The target is a putative endonuclease from Halomonas: MNAEQATPHEAPVWHLYLLETAGGALYTGITTDVERRLAEHAAGRGAKALRGKGPLTLRHREPVGSHGDALRREAEIKRLSAAGKRAWLDARATAPGHHEESRCTPS

The starting nanobody, numbered sequentially along its chain: QLQLVESGGGLVQAGGSLRLSCTASGSTDLQGWFRQGPGKEREFVAVITVSSGSAYYVDSVKGRFTISRDNAKNTLYLQMNSLKSEDTAVYYCAAIRFFSYGSKNYWGKGTRVTVSS

This is the structural model for those sequences.
Amino acid sequence: MNAEQATPHEAPVWHLYLLETAGGALYTGITTDVERRLAEHAAGRGAKALRGKGPLTLRHREPVGSHGDALRREAEIKRLSAAGKRAWLDARATAPGHHEESRCTPS
Amino acid sequence: QLQLVESGGGLVQAGGSLRLSCTASGSTDLQGWFRQGPGKEREFVAVITVSSGSAYYVDSVKGRFTISRDNAKNTLYLQMNSLKSEDTAVYYCAAIRFFSYGSKNYWGKGTRVTVSS
Repeated sequence: MNAEQATPHEAPVWHLYLLETAGGALYTGITTDVERRLAEHAAGRGAKALRGKGPLTLRHREPVGSHGDALRREAEIKRLSAAGKRAWLDARATAPGHHEESRCTPS
Repeated sequence: QLQLVESGGGLVQAGGSLRLSCTASGSTDLQGWFRQGPGKEREFVAVITVSSGSAYYVDSVKGRFTISRDNAKNTLYLQMNSLKSEDTAVYYCAAIRFFSYGSKNYWGKGTRVTVSS
């Protein structure tokens, strides 16, 4: 059986992400490039709501798929209250790991 | 745990130049510089993506500061030209390392830059 995979260059994979501002506010977005988008937000080139709110922390990212799938996933997350988003993020952070998610040096 | 070690700070006259360095003990996804001036809160200066090298700056330093990396040395730089007294601050190297479900921010201890008029 030959692999029936689509080539990666045909469509970019969209990601959902959540950022936390220095003041503790959460921002939900989608992008094809989380590194670039976070850098844009940090520089004041992204969402108006995030200007001057740094340093920003990426609290979550996940691959979704098509732009349409990412929009639907974004809407799902945005329906959560601020408290609901935080509880969801905190539950993930305390799953059988530690408060520290660093890798061993040099990782 | 990721360690960030800054160097290159010092005393420089207005109009002069200085280059800051920051060596990371492991891989990173975003690196950048923040600074904290006397009596001020820490503020963003510049950021660079590790994968593509895209760089972004706060408006007050555009055209004067350049952020860059030496991948072979795992070292981040900030070239600071045309320095002004308002650039006086402790400069902090910062890094973000991504994980499958989030990220962690890391900070260096800082290096002091004093610009005399």

All structures and binding effects described here are computed, and only experiments could confirm them.

## Ser52Arg and Phe99Val

With Ser52Arg and Phe99Val, the binder is predicted to hold the target more firmly. Arg52 just reaches target Asp33, whereas serine had no steady partner. Phe99 lay against target Glu101, Ser102 and Arg103, while Val99 makes a backbone hydrogen bond to target Arg61.

Binder Tyr101 also gains contacts with target His60 and Arg61, as binder Arg97 and Lys104 let go of target Arg103 and Glu100. The binder's loop may sit better along this target strand, though neither swap can be credited alone. Both enter the parent, the best design so far.

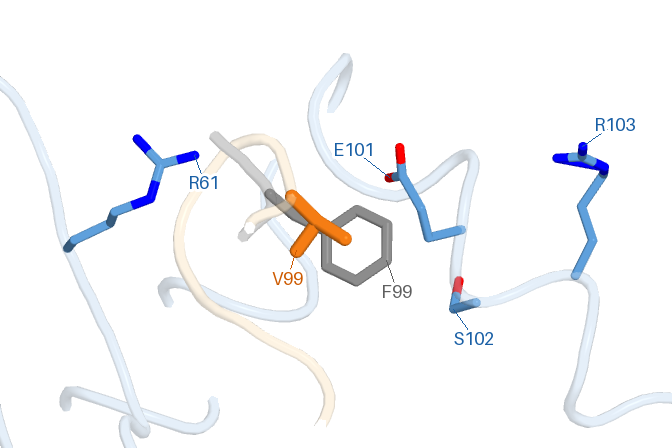
Phe99Val, with the old side chain gray, the new one orange, and target Arg61, Glu101, Ser102 and Arg103 blue. These views use one predicted model apiece and draw its polar contacts as dashes; some don't hold up in repeat predictions, and the text doesn't count them.

## Thr49Tyr and Gly102Tyr

The swaps are Thr49Tyr and Gly102Tyr, and the computed verdict is strongly destabilizing for binding. In the parent, Thr49 rests against target Glu35, and Gly102 skims the target strand from Leu58 to Arg61. Either new ring might crowd the interface, but the design has no reliable pose to show which.

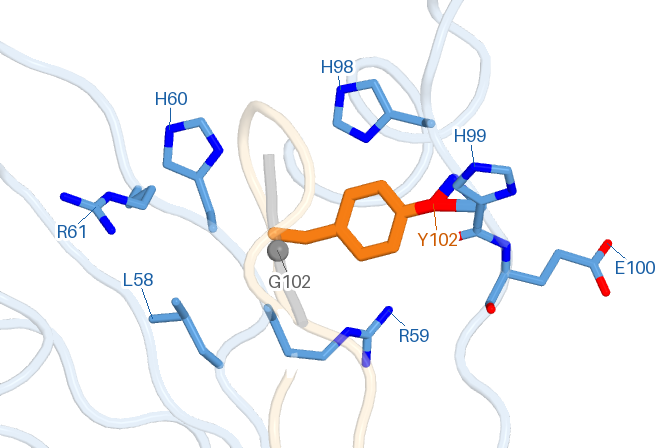
Gly102Tyr beside target Leu58 to Arg61 and His98 to Glu100.

## Thr49Ser

Benchmarked against the parent, the Thr49Ser design ranks lower for predicted binding. Serine trades packing against target Glu35 for a hydrogen bond to it, and binder Arg52 gains a salt bridge with target Asp33. However, binder Leu30, Ser51 and Phe98 lose contacts with target Ala39, Glu35 and Val34, respectively. Threonine's methyl group may help seat the binder on this helix.

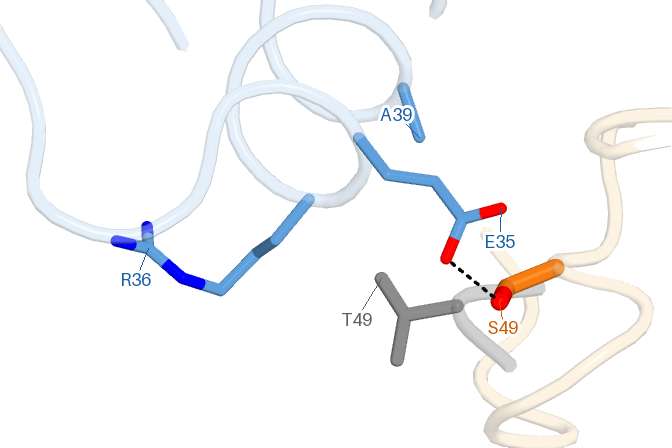
Thr49Ser with target Glu35, Arg36 and Ala39.

## Phe98Glu and Ser103Leu

With Phe98Glu and Ser103Leu, the modelled hold is far weaker, and no dependable pose emerges. Phe98 had nestled among target Val34, Glu35, Leu58 and Arg61, while Ser103 hydrogen-bonded to the backbone of target Leu58. Glutamate probably suits this partly nonpolar patch poorly, and leucine adds bulk while removing a hydroxyl, but their effects cannot be separated.

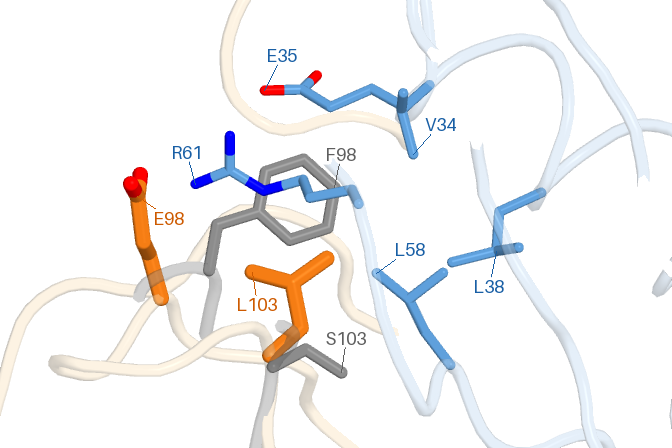
Phe98Glu and Ser103Leu laid onto the parent's pose, with target Val34, Glu35, Leu38, Leu58 and Arg61.

## Asp29Asn

For Asp29Asn, the computed verdict is stabilizing for binding. Aspartate placed a negative charge next to target Glu35. Asparagine, similar in shape but neutral, keeps the packing and adds a hydrogen bond to that glutamate, so a likely repulsion becomes an attraction. This design becomes the parent.

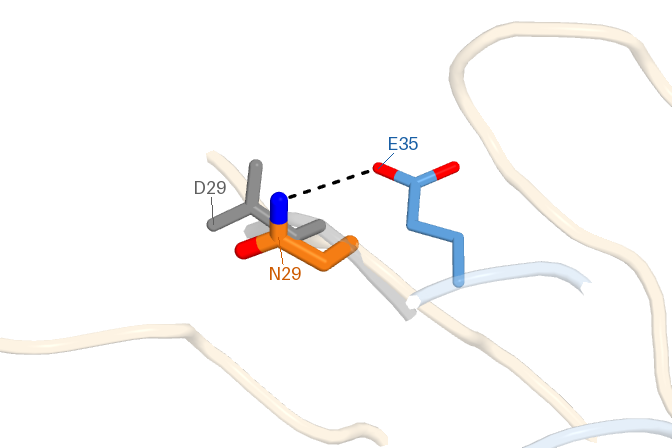
Asp29Asn next to target Glu35.

## Arg52His and Gly102Tyr

Compared with the parent, the design carrying Arg52His and Gly102Tyr ranks about equally for predicted binding. The parent's Arg52 forms a salt bridge with target Asp33, which histidine only grazes, while Tyr102 settles against target Arg59. A loss and a gain may cancel, or both may be small. Since tyrosine fits at 102 here, Thr49Tyr is the likelier cause of the earlier pair's large drop. The parent stays.

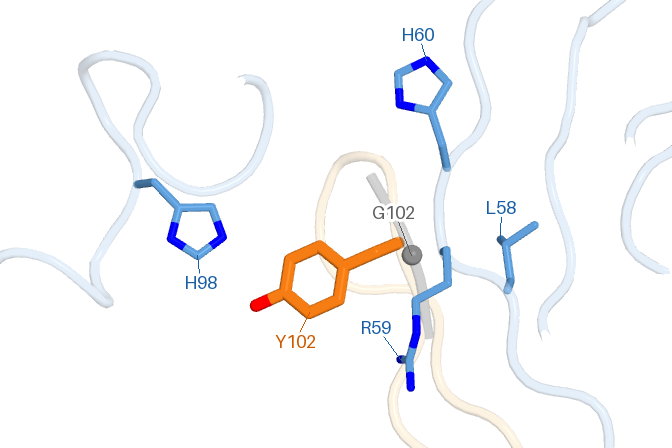
Gly102Tyr with target Leu58, Arg59, His60 and His98.

## Gly102Gln

With Gly102Gln, the binder is expected to hold the target about as firmly. Glutamine leans on target Arg59, and binder Tyr101 gains a backbone hydrogen bond with target His60. These added contacts bring no clear advantage, and glycine is retained.

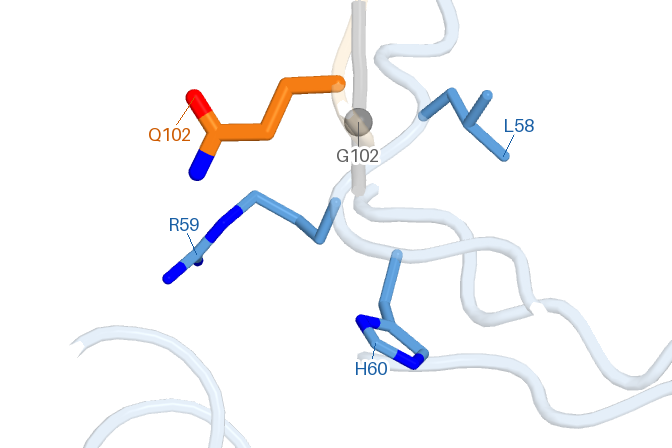
Gly102Gln alongside target Leu58, Arg59 and His60.

## Gly102Leu

The swap Gly102Leu is computed to destabilize binding. Leucine only brushes target Arg61, Arg92 and Ala93, and binder Tyr101 loses its packing against target Arg92. Size alone is an unlikely cause, since tyrosine and glutamine fit. Leucine may instead disturb its neighbor without finding their resting place on target Arg59.

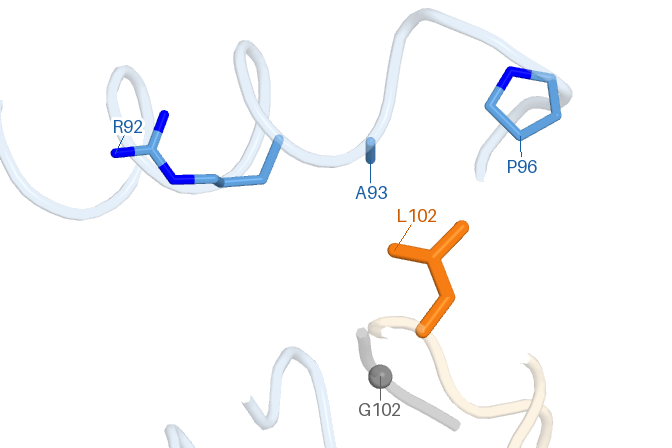
Gly102Leu near target Arg92, Ala93 and Pro96, with the parent laid onto the new pose.

## Lys104Tyr

Set against the parent, Lys104Tyr ranks about level for predicted binding. Lysine has no steady target contact in this parent. Tyrosine hydrogen-bonds to the backbone of target Glu101 and lies against target Arg103. Both are near the end of the target chain, where flexibility may make contacts worth little. The swap is not kept.

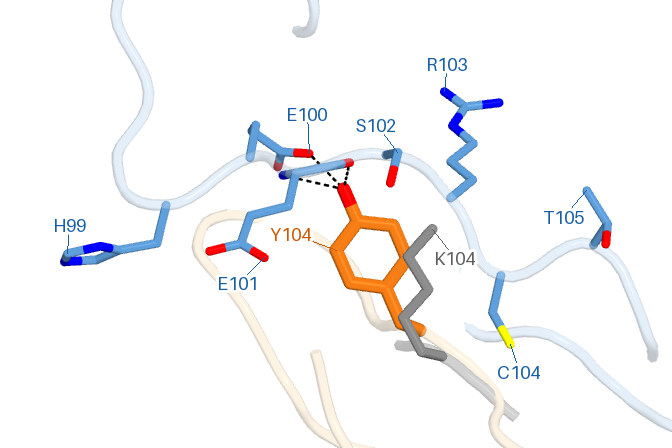
Lys104Tyr with the target stretch from His99 to Thr105.

## Asn105Thr

With Asn105Thr, the predicted hold is essentially unchanged. Asparagine hydrogen-bonds to the backbone of target Leu56, whereas the shorter threonine finds no lasting partner. That bond seems to contribute little, perhaps because water can replace it. The parent keeps asparagine.

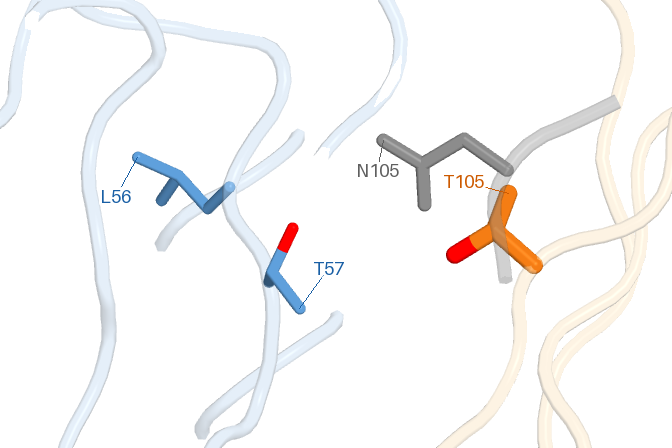
Asn105Thr beside target Leu56 and Thr57.

## Leu30Asp

For Leu30Asp, the computed verdict is strongly destabilizing for binding, with no trustworthy pose. Leucine had covered Glu35, Leu38 and Ala39 on the target helix. Aspartate probably costs twice, removing nonpolar packing and bringing a negative charge close to that glutamate.

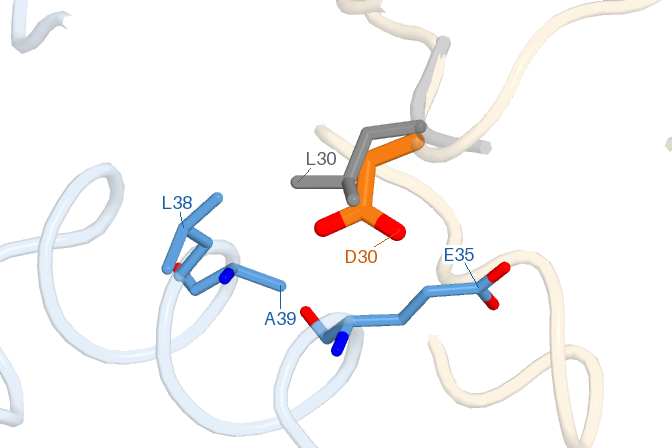
Leu30Asp laid onto the parent's pose, with target Glu35, Leu38 and Ala39.

## Thr49Gly

Benchmarked against the parent, Thr49Gly ranks lower for predicted binding. Glycine scarcely reaches target Glu35, and binder Asn29 loses both its hydrogen bond and its packing there. A new hydrogen bond from binder Tyr56 to target Glu40 apparently cannot compensate. As with serine, trimming Thr49 seems to loosen other contacts with the helix.

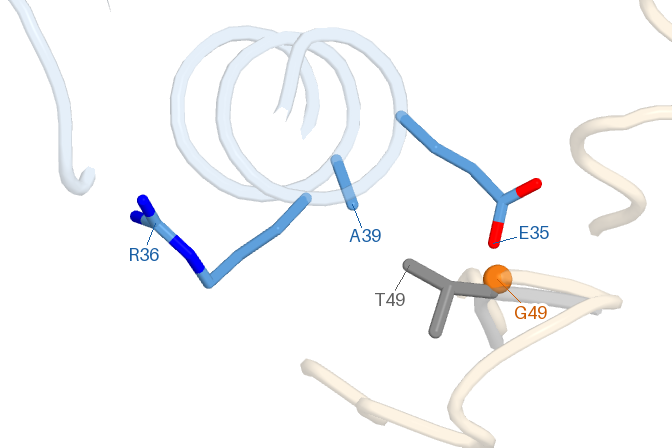
Thr49Gly facing target Glu35, Arg36 and Ala39.

## Ser27Val and Tyr101Phe

With Ser27Val and Tyr101Phe, the binder is predicted to hold on about as firmly. Position 27 has no steady target contact in either form. Phe101 loses tyrosine's hydrogen bond to target Arg92 but keeps the backbone bond with target Arg61. Its ring still lies against target His60, Arg92 and His98, now joined by Ala93, so the hydroxyl looks dispensable. Neither swap is carried forward.

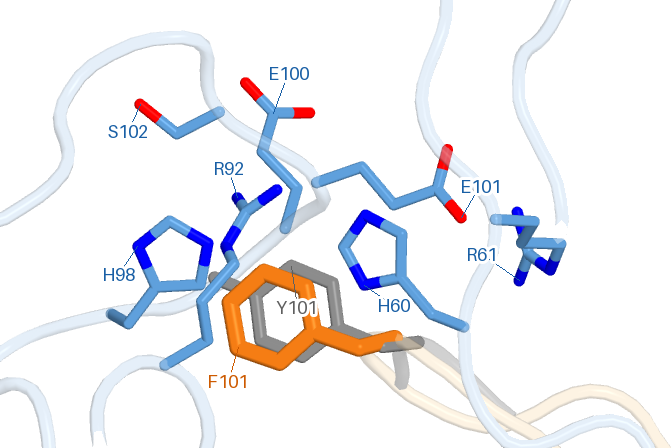
Tyr101Phe among target residues including His60, Arg61, Arg92 and His98.

## Asn29Leu

The swap Asn29Leu is computed to destabilize binding. Leucine still touches target Glu35 but cannot hydrogen-bond to it, and binder Phe98 loses packing against target Glu35 and Leu38. Asparagine's advantage therefore probably comes from its amide as well as its lack of charge.

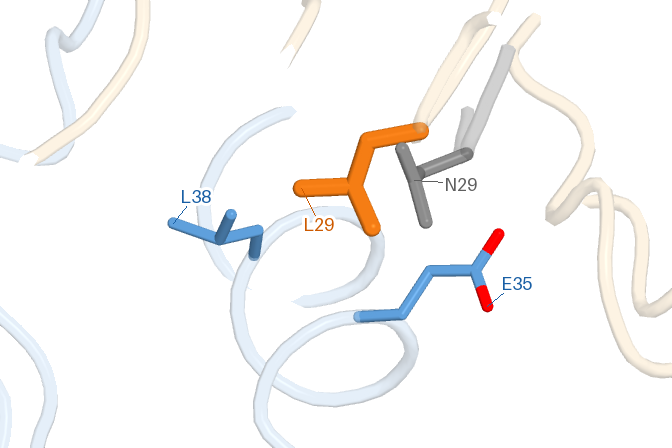
Asn29Leu with target Glu35 and Leu38.

## Ser103Gly

Compared with the parent, Ser103Gly ranks higher for predicted binding. Glycine keeps the backbone-to-backbone hydrogen bond with target Leu58, giving up serine's additional bond and packing there. The contacts do not explain the gain, although glycine's flexibility might let the loop meet the strand with less strain. This design becomes the parent.

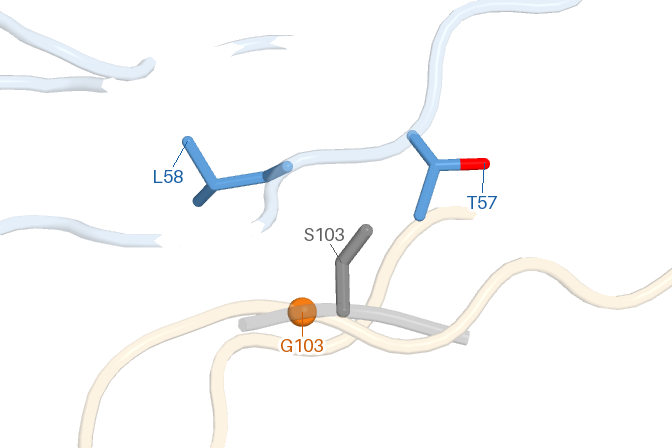
Ser103Gly against target Thr57 and Leu58.

## Ser100Lys

With Ser100Lys, the modelled hold is about as firm as before. Serine lightly touches target Arg61 and His98, while lysine's longer chain rests on His98. Closer contact with this target loop seems to add little, and the parent stays.

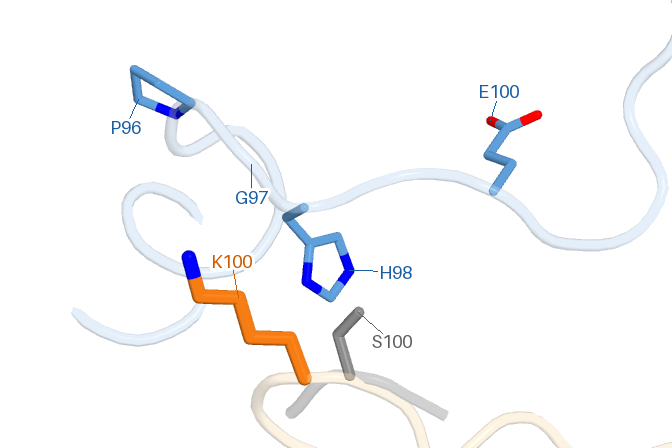
Ser100Lys near target Pro96, Gly97, His98 and Glu100.

## The resulting design

The best design carries Asp29Asn, Ser52Arg, Phe99Val and Ser103Gly, and ranks far above the start for predicted binding: QLQLVESGGGLVQAGGSLRLSCTASGSTNLQGWFRQGPGKEREFVAVITVSRGSAYYVDSVKGRFTISRDNAKNTLYLQMNSLKSEDTAVYYCAAIRFVSYGGKNYWGKGTRVTVSS

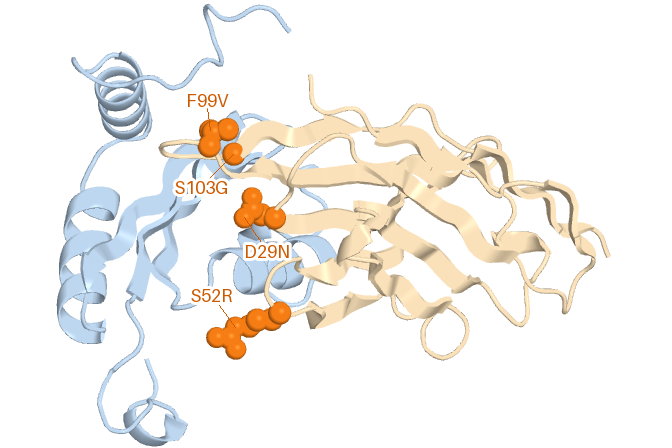
The final complex, with the target pale blue, the binder pale orange and side chains that differ from the start as orange spheres.

On the target helix around Glu35, Leu38 and Ala39, the predictions favor nonpolar packing with polar partners nearby. Binder Leu30 and probably Phe98 supply the packing, Asn29 offers a neutral hydrogen-bond donor, and Thr49 does better than smaller residues. Binder Phe44, Val47 and Tyr56 extend this surface and Asp59 pairs with target Arg45, though these positions are untested. Binder Arg52 pairs with target Asp33, but its separate value is uncertain.

Along the target strand from Leu58 to Arg61, the predictions favor backbone hydrogen bonds, made by binder Val99, an aromatic residue at 101 and Gly103. Extra side-chain contacts from binder positions 100, 102 and 104 bring no clear predicted gain.

The models argue against acidic residues near target Glu35, at binder positions 29, 30 and probably 98. They also disfavor leucine at 29 or 102, shrinking Thr49 and, less certainly, replacing it with a bulky ring.